# Side-chain swaps in a minibinder against an SRPBCC domain protein

An isoleucine stands out from a β-strand of the target, an SRPBCC domain-containing protein from Nitrososphaerota, offering a greasy foothold amid many charged residues. A 72-residue minibinder is modelled against this strand, its neighbours and a nearby helix.

Target sequence: MSDNYTVINREIIIDAPIEKVFSAVSDQDQLTHWFPDIAVLEKKEGGRVSFKLLRSEDNNLDKDHEMNGKIIKFIPNRELSYTWHFQSKHEFNKDTIVTWRFESLGKEKTKVILRHSGLTEDDRQQYNEHSEGWTWFINRLRNYLTKGEP

Starting binder: MKLVFNITLEEFKEIKSILKKKGFVNAVVKGFKEPSGAENMKYENKKYIFVFQVKALDKKNVEVTLYIFKKQ

Predicted structure:
């Protein structure tokens, strides 16, 4: 029995100012350059979040994926968190929480901390998919911010 | 005002870029009755609120529904 399949943690350092890093993660139009193909994000507590990832040859998705949620915290340049509603293998939707935290390490350097919590052991496939996906997309975020392309 | 059109996802990104050049920003609007039924992608300037509802038709094409509301 293992509880380590309930939380995904990622941490990266991006050579960009904190304001640009926060904007890339919180702006519905910037998100589409590194993450979902279609994004809705209302910049306020209780605001809607909706991300759609469309199947293509280069992402190996078997179908289009959709996530819906609501913003829990919106603290500019410090924290963005929202619920993350996805369908599980068991047909009941589960709300998990995605939390982005940002720390300045200097004028052109930012630490980004991602936490995705509330997964359960019966969502092992979802954990693995999200874990791999977060690694992939966090690298695309860094590339977008430092190279202008993911 | 309600418009429905089919375009590529890339063309939709161009439309959003044009809105930004016209001073539209992500909308944070209170007291506004939003269109029902779908996730509302909202933009506003001083005069207007634009609400997009976007449905993927395939990997490259979307059906975009645009509602335009005048402020005042």
């Amino acid at each position: 029995m293992s509880d380590n399949y309930t939380v995904i943690n990622r941490e990266i350092i991006i050579d960009a100012p904190i304001e640009k890093v926060f904007s890339a993660v919180s702006d519905q139009d910037q998100l589409t350059h590194w993450f979902p193909d279609i994004a809705v994000l209302e910049k306020k507590e209780g605001g809607r979040v909706s991300f759609k990832l469309l199947r293509s040859e280069d992402n190996n998705l078997d179908k289009d994926h959709e996530m819906n949620g609501k913003i829990i915290k919106f603290i500019p340049n410090r924290e963005l968190s929202y619920t993350w509603h996805f369908q599980s293998k068991h047909e009941f939707n589960k709300d998990t929480i995605v939390t982005w935290r940002f720390e300045s390490l200097g004028k052109e350097k930012t630490k980004v901390i991602l936490r995705h919590s509330g997964l359960t052991e019966d969502d092992r496939q979802q954990y693995n998919e999200h874990s791999e996906g977060w690694t992939w997309f966090i690298n695309r975020l860094r590339n977008y911010l430092t190279k202008g392309e993911p | 005002m309600k418009l429905v059109f089919n375009i590529t996802l890339e063309e939709f990104k161009e439309i959003k870029s044009i809105l930004k050049k016209k001073g539209f920003v992500n909308a944070v609007v209170k007291g506004f009755k939003e269109p029902s039924g779908a996730e509302n992608m909202k933009y506003e300037n001083k005069k207007y609120i634009f609400v997009f509802q976007v449905k993927a038709l395939d990997k490259k094409n979307v059906e975009v529904t645009l509602y335009i509301f005048k402020k005042q």

All structures here are computed, and each effect comes from comparing predicted interfaces rather than from measurement.

That isoleucine is target I38, and binder L9 and V54 rest on it. Each step makes several swaps in the parent sequence, the best design so far, beginning with the starting binder. Swaps always refer to binder residues.

## Step 1: V28P, E39L, N40D

These loop swaps replace V28, which lies against target K44, E39, which rests on target S50, and N40, which grazes target V40 and R48. Predicted affinity falls sharply. The variant has no reliable pose, so contacts cannot explain the loss, and the parent sequence stays.

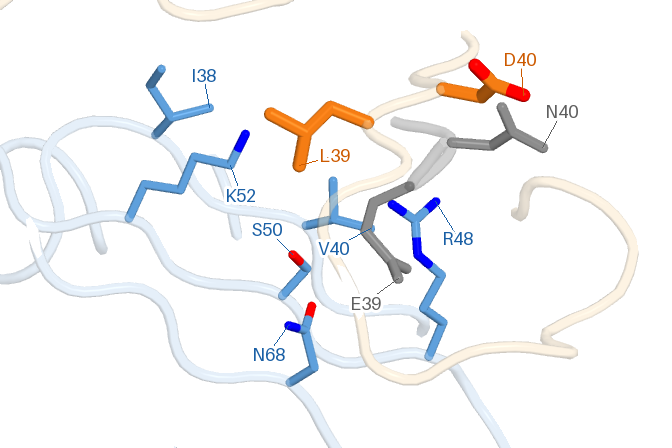
E39L and N40D near target V40, R48, S50 and K52, with old side chains gray, new ones orange and target residues blue. In every panel, a dashed line is a polar contact in that particular model; the text follows the consensus of the predictions, so the two can differ.

## Step 2: N26E, E39V, K42R

Binder N26 hydrogen-bonds to target Q28, E39 meets target S50, and K42 forms a salt bridge with target E42. The predicted effect is strongly negative, and the swaps are dropped. Arginine keeps the positive charge, but with the pose uncertain, the bridge's fate is unknown.

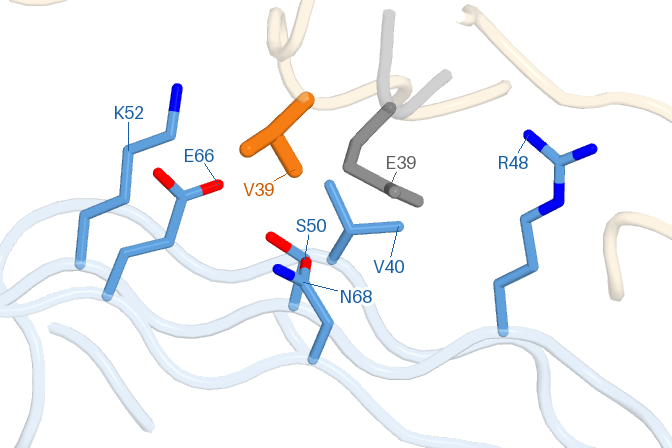
E39V beside target R48, S50 and K52.

## Step 3: L9F, N26L, E39F, K42M

Binder L9 sits on target I38, while N26, E39 and K42 meet target Q28, S50 and E42. These hydrophobic replacements are predicted to destabilize the complex greatly and are discarded. No convincing pose emerges, perhaps because a hydrogen bond and a salt bridge are given up together.

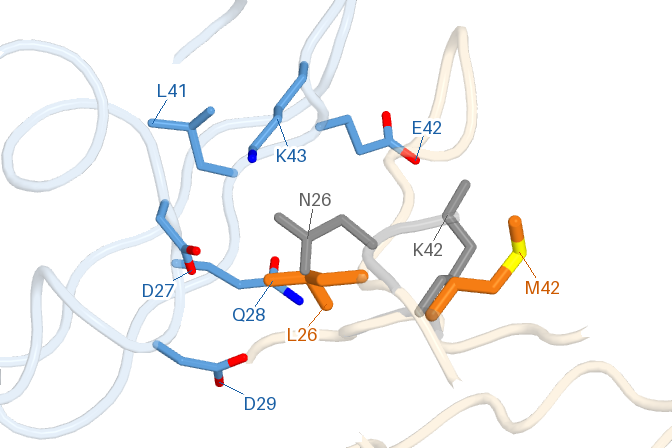
N26L and K42M near target Q28, D29 and E42.

## Step 4: N26L, V28P, N40P

Binder N26 and V28 touch target Q28 and K44, and N40 skims target V40 and R48. Predicted affinity decreases steeply, leaving the parent sequence in place. The binder's position is unresolved, though leucine could not make the side-chain hydrogen bond of N26.

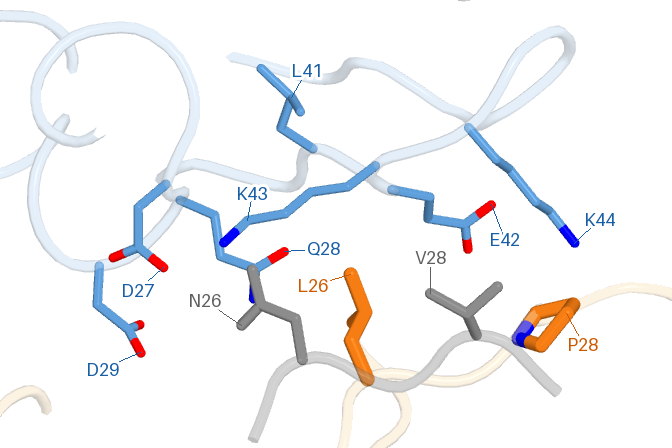
N26L and V28P by target Q28 and K44.

## Step 5: L9Y, A38Y, Y43A

Binder L9 covers target I38, A38 has no steady partner, and Y43 hydrogen-bonds to target Q28 and D29. The result is a large fall in predicted affinity, with no dependable pose, so nothing is kept. Removing the ring and hydroxyl of Y43 is a plausible cause.

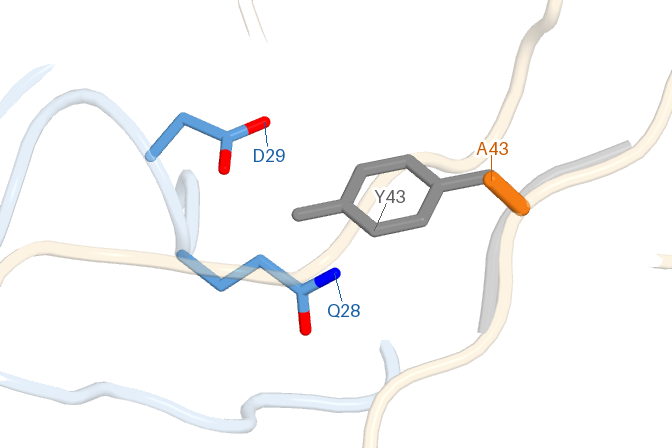
Y43A opposite target Q28 and D29.

## Step 6: E39D, N40E, K59L

Binder E39 leans on target S50, N40 brushes target V40 and R48, and K59 brushes target L54, R55 and E57. The predicted effect is heavily negative, and the parent sequence remains. The model cannot place this variant, and such modest original contacts offer little explanation.

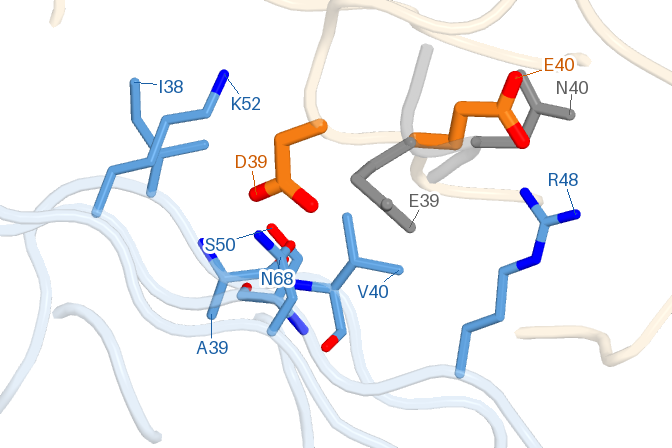
E39D and N40E near target V40, R48 and S50.

## Step 7: L9K, M41F, K42A

Binder L9 and M41 pack against target I38 and V40, and K42 pairs with target E42. Predicted affinity falls a long way, so the variant is set aside. Its pose is unclear, but a charge beside the isoleucine or a rigid ring replacing flexible methionine could disturb the packing.

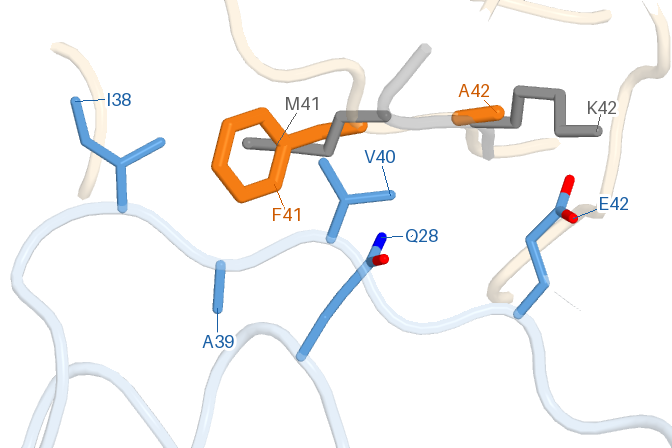
M41F and K42A facing target V40 and E42.

## Step 8: L9M, K13I, K42A

In the binder's first helix, L9 contacts target I38 and K13 just reaches target T32. Strand residue K42 bridges to target E42. The swaps are predicted to destabilize the complex severely and are not retained. No pose is trustworthy, and the lost charge pair is only one suspect.

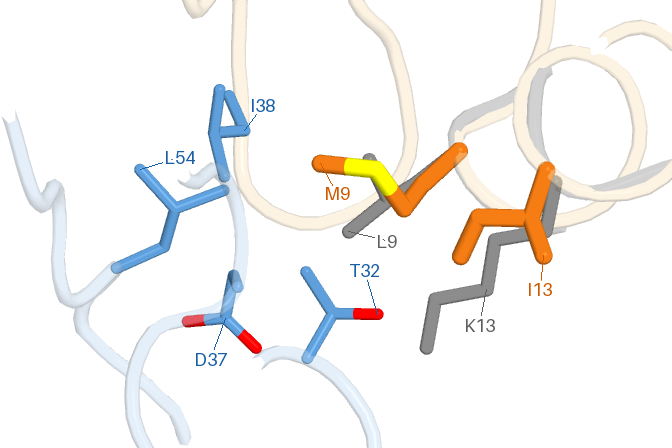
L9M and K13I near target T32 and I38.

## Step 9: L9A, V29L, M41Q

Binder L9 and M41 cover target I38 and V40, while V29 grazes target K44. Predicted affinity decreases greatly, and the parent sequence stands. The model settles on no arrangement, possibly because small alanine and polar glutamine shield the hydrophobic patch poorly.

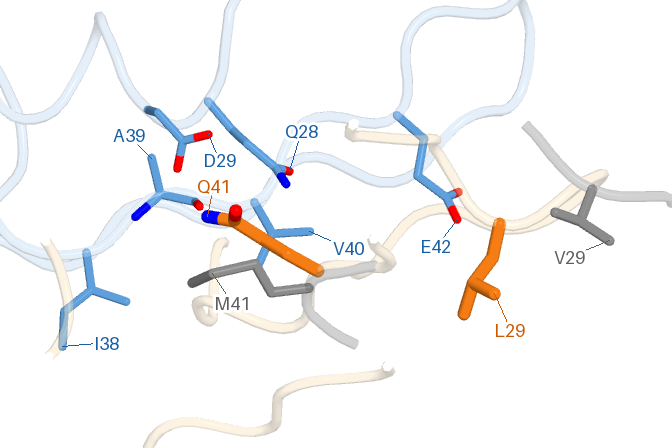
M41Q and V29L near target V40 and E42.

## Step 10: L9I, K16P, A38L

Binder L9 rests on target I38, K16 forms a salt bridge with target D29, and A38 lacks a regular contact. Here the predicted effect is large and negative, with an uncertain pose, and the swaps are abandoned. Proline removes the charge of K16 and may also kink its helix.

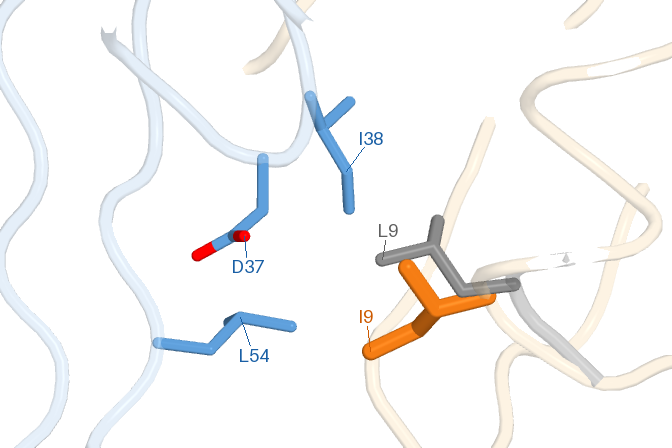
L9I beside target D37, I38 and L54.

## Step 11: K16H, N40I, M41Q, Y43S

Binder K16 and Y43 both hold target D29, M41 packs against target V40, and N40 lightly touches target V40 and R48. Predicted affinity falls drastically, so the parent sequence is unchanged. No firm pose appears, perhaps because the shorter histidine and serine cannot reach the aspartate.

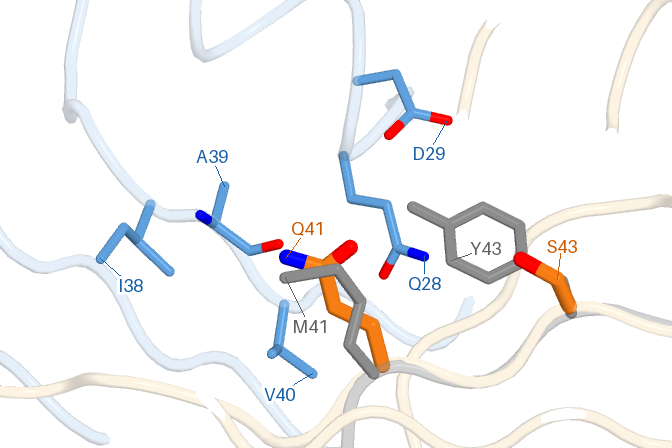
M41Q and Y43S facing target Q28, D29 and V40.

## Step 12: K20V, V29G, K59L, V62A

Binder K20 makes a salt bridge with target D29. V29, K59 and V62 have glancing contacts around target K44, L54 and I38, respectively. A steep decrease in predicted affinity rules out the set. The binding mode is unresolved, but trimming valines to glycine and alanine might loosen the binder itself.

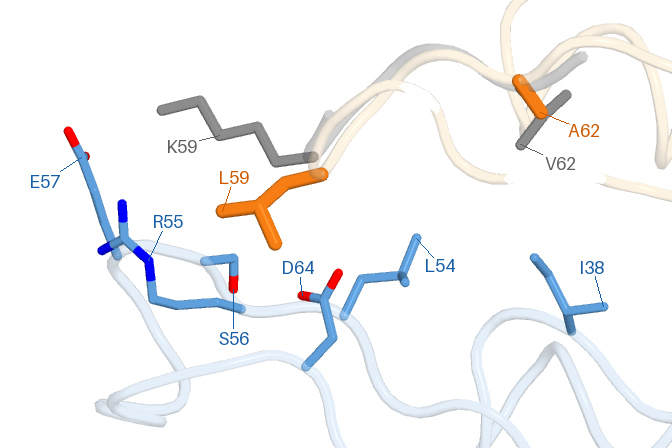
K59L and V62A near target I38, L54 and R55.

## Step 13: E39K, K42T, Y43H, K59W

Binder E39 touches target S50, K42 pairs with target E42, Y43 bonds to target Q28 and D29, and K59 skims the target loop around R55. The predicted effect is sharply negative, and none is kept. No credible pose results, though lysine at position 39 might be repelled by target R48 and K52.

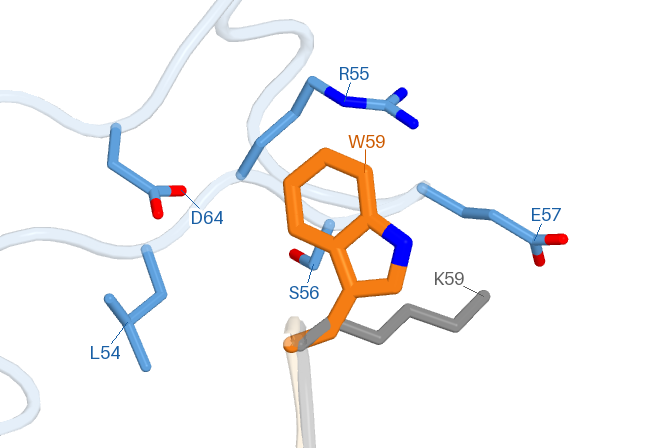
K59W beside target L54, R55 and S56.

## Step 14: N26L, E39F, N40L

Hydrophobic residues replace binder N26, bonded to target Q28, E39, against target S50, and N40, just touching target V40 and R48. This is predicted to destabilize the complex substantially, so the parent sequence holds. The pose is again doubtful, and N26L has now appeared in several such losses, though never alone.

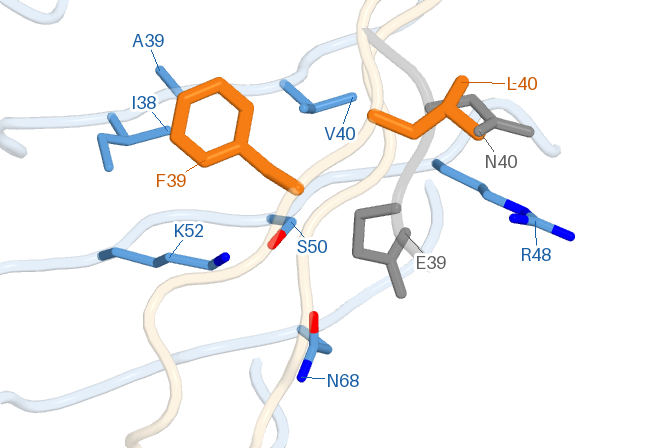
E39F and N40L near target V40, S50 and K52.

## Step 15: L9A, E39S, V54A, V62I

Binder L9 and V54 pack on target I38, which V62 grazes. V54 also makes a backbone hydrogen bond to target K52, and E39 meets target S50. Predicted affinity falls far, and the variant is dropped. It has no well-defined pose, perhaps because the alanines leave the isoleucine poorly covered.

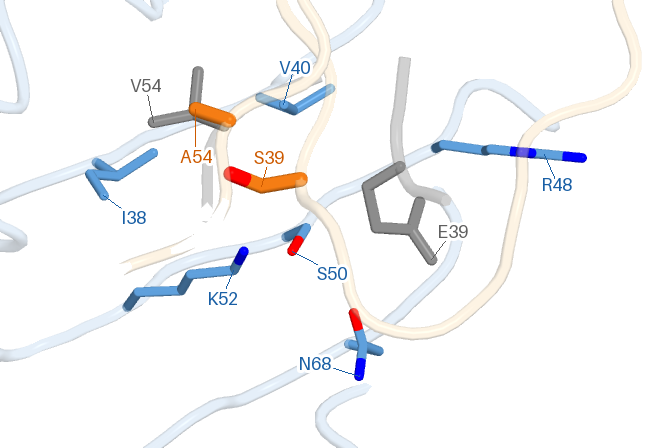
E39S and V54A near target I38, S50 and K52.

## Step 16: V28P, K30E, E39L

Binder V28 lies against target K44, K30 has no steady partner, and E39 rests on target S50. Predicted affinity rises, and this variant becomes the parent sequence.

Binder L39 now packs against target V40, S50 and K52, while P28 lightly touches target E42 and K44. Elsewhere, binder K13 settles onto target T32, K20 lets go of target D29, and E34 no longer sits near the like charge of target E42. Leucine probably suits the valine and the hydrocarbon stem of the lysine.

Yet step 1 also contained V28P and E39L, with N40D in place of K30E. The outcome therefore depends on the combination, and since E30 makes no steady contact, its role is unexplained.

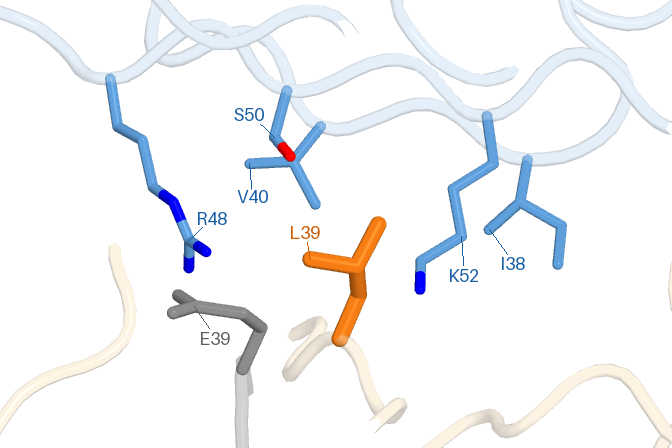
E39L against target V40, S50 and K52.

## Step 17: V25E, N40D, K47D, V62I

Binder V25 and K47 have no regular target contact, N40 grazes target V40, and V62 grazes target I38. Predicted affinity increases, and all four swaps are carried forward.

Binder D40 gains a backbone hydrogen bond to target R48. Further backbone bonds join binder A38 to target R48 and S50, and binder V29 to target E42. Meanwhile, binder E34 loses a salt bridge with target R48, and L39 leaves target V40 and S50. E25 and D47 make no steady contact, and I62 remains marginal.

The gain may come from the loops settling against the target's strands, although no single swap can be credited. N40D, part of the loss in step 1, is evidently tolerated in this background.

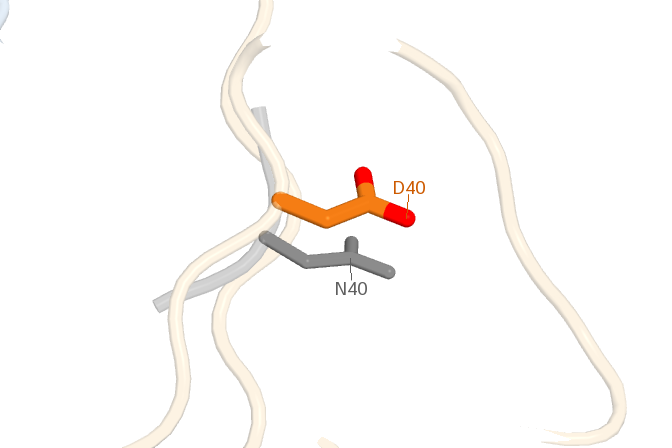
N40D, with no target residue close enough to be drawn.

## Step 18: K16P, L39Y, Y43F, D58T

Binder K16 bridges to target D29, Y43 bonds to target Q28 and D29, L39 packs on target I38 and K52, and D58 brushes target L54. The predicted effect is strongly negative, so the step 17 sequence stays. No reliable pose remains, plausibly because losing both the lysine and the tyrosine hydroxyl leaves the aspartate unpaired.

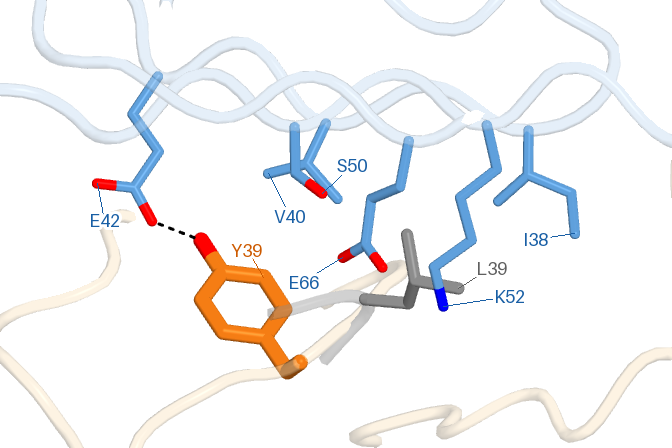
L39Y near target I38, V40 and K52.

## Step 19: K20D, L39I, K59P

Binder K20 skims target D27, and L39 lies on target I38 and K52. K59 now forms a salt bridge with target D37 and rests on target S56. Predicted affinity decreases sharply, and the swaps are discarded. The pose is uncertain, but proline forfeits that bridge, and aspartate may be repelled by target D27.

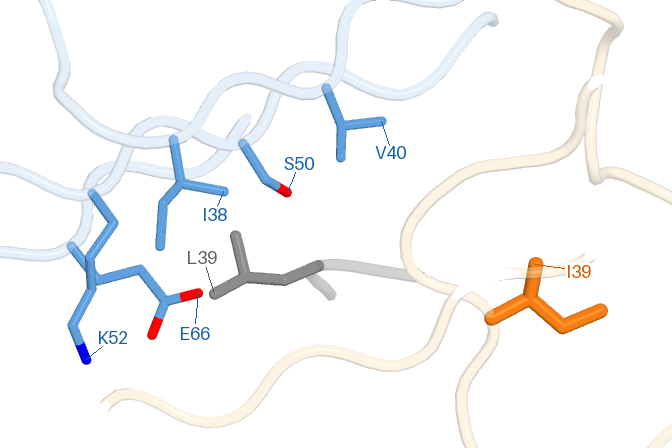
L39I beside target I38, V40 and K52.

## The resulting design

The best design comes from step 17 and carries V25E, V28P, K30E, E39L, N40D, K47D and V62I. Its interface is modelled with confidence, and its predicted affinity is far above that of the starting binder.

Final binder: MKLVFNITLEEFKEIKSILKKKGFENAPVEGFKEPSGALDMKYENKDYIFVFQVKALDKKNIEVTLYIFKKQ

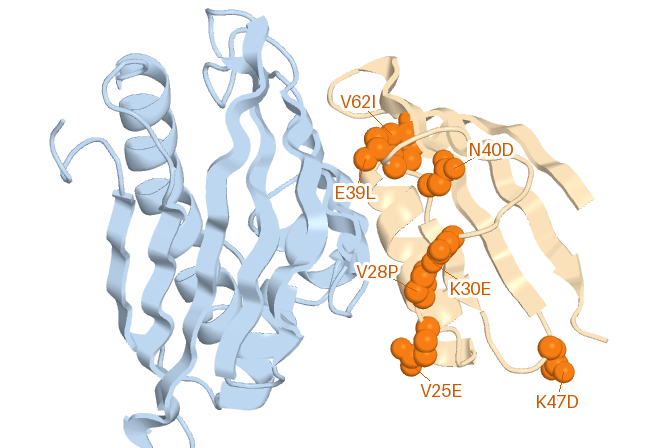
The whole final complex, with the target pale blue, the binder pale orange and side chains that differ from the start as orange spheres.

## What this target wants from a binder

The predictions favor hydrophobic cover for the target's strands: binder L9, L39 and V54 on target I38, M41 on target V40, and A56 on target L54. Around this patch, they favor lysines at binder positions 16 and 59, paired with target D29 and D37, and a tyrosine at 43 bonding to target Q28 and D29. Binder K13, N26 and P28 add contacts with target T32, Q28 and K44.

Loop shape also appears to matter, since binder V29, A38 and D40 make backbone hydrogen bonds with target E42, R48 and S50.

The predictions disfavor combinations that shrink or charge the side chains over target I38, strip the hydroxyl from binder Y43, or put proline at binder position 16 or 59. Because swaps always came in groups, these warnings apply most firmly to the combinations tried, and a swap from a losing set can still belong in a better design.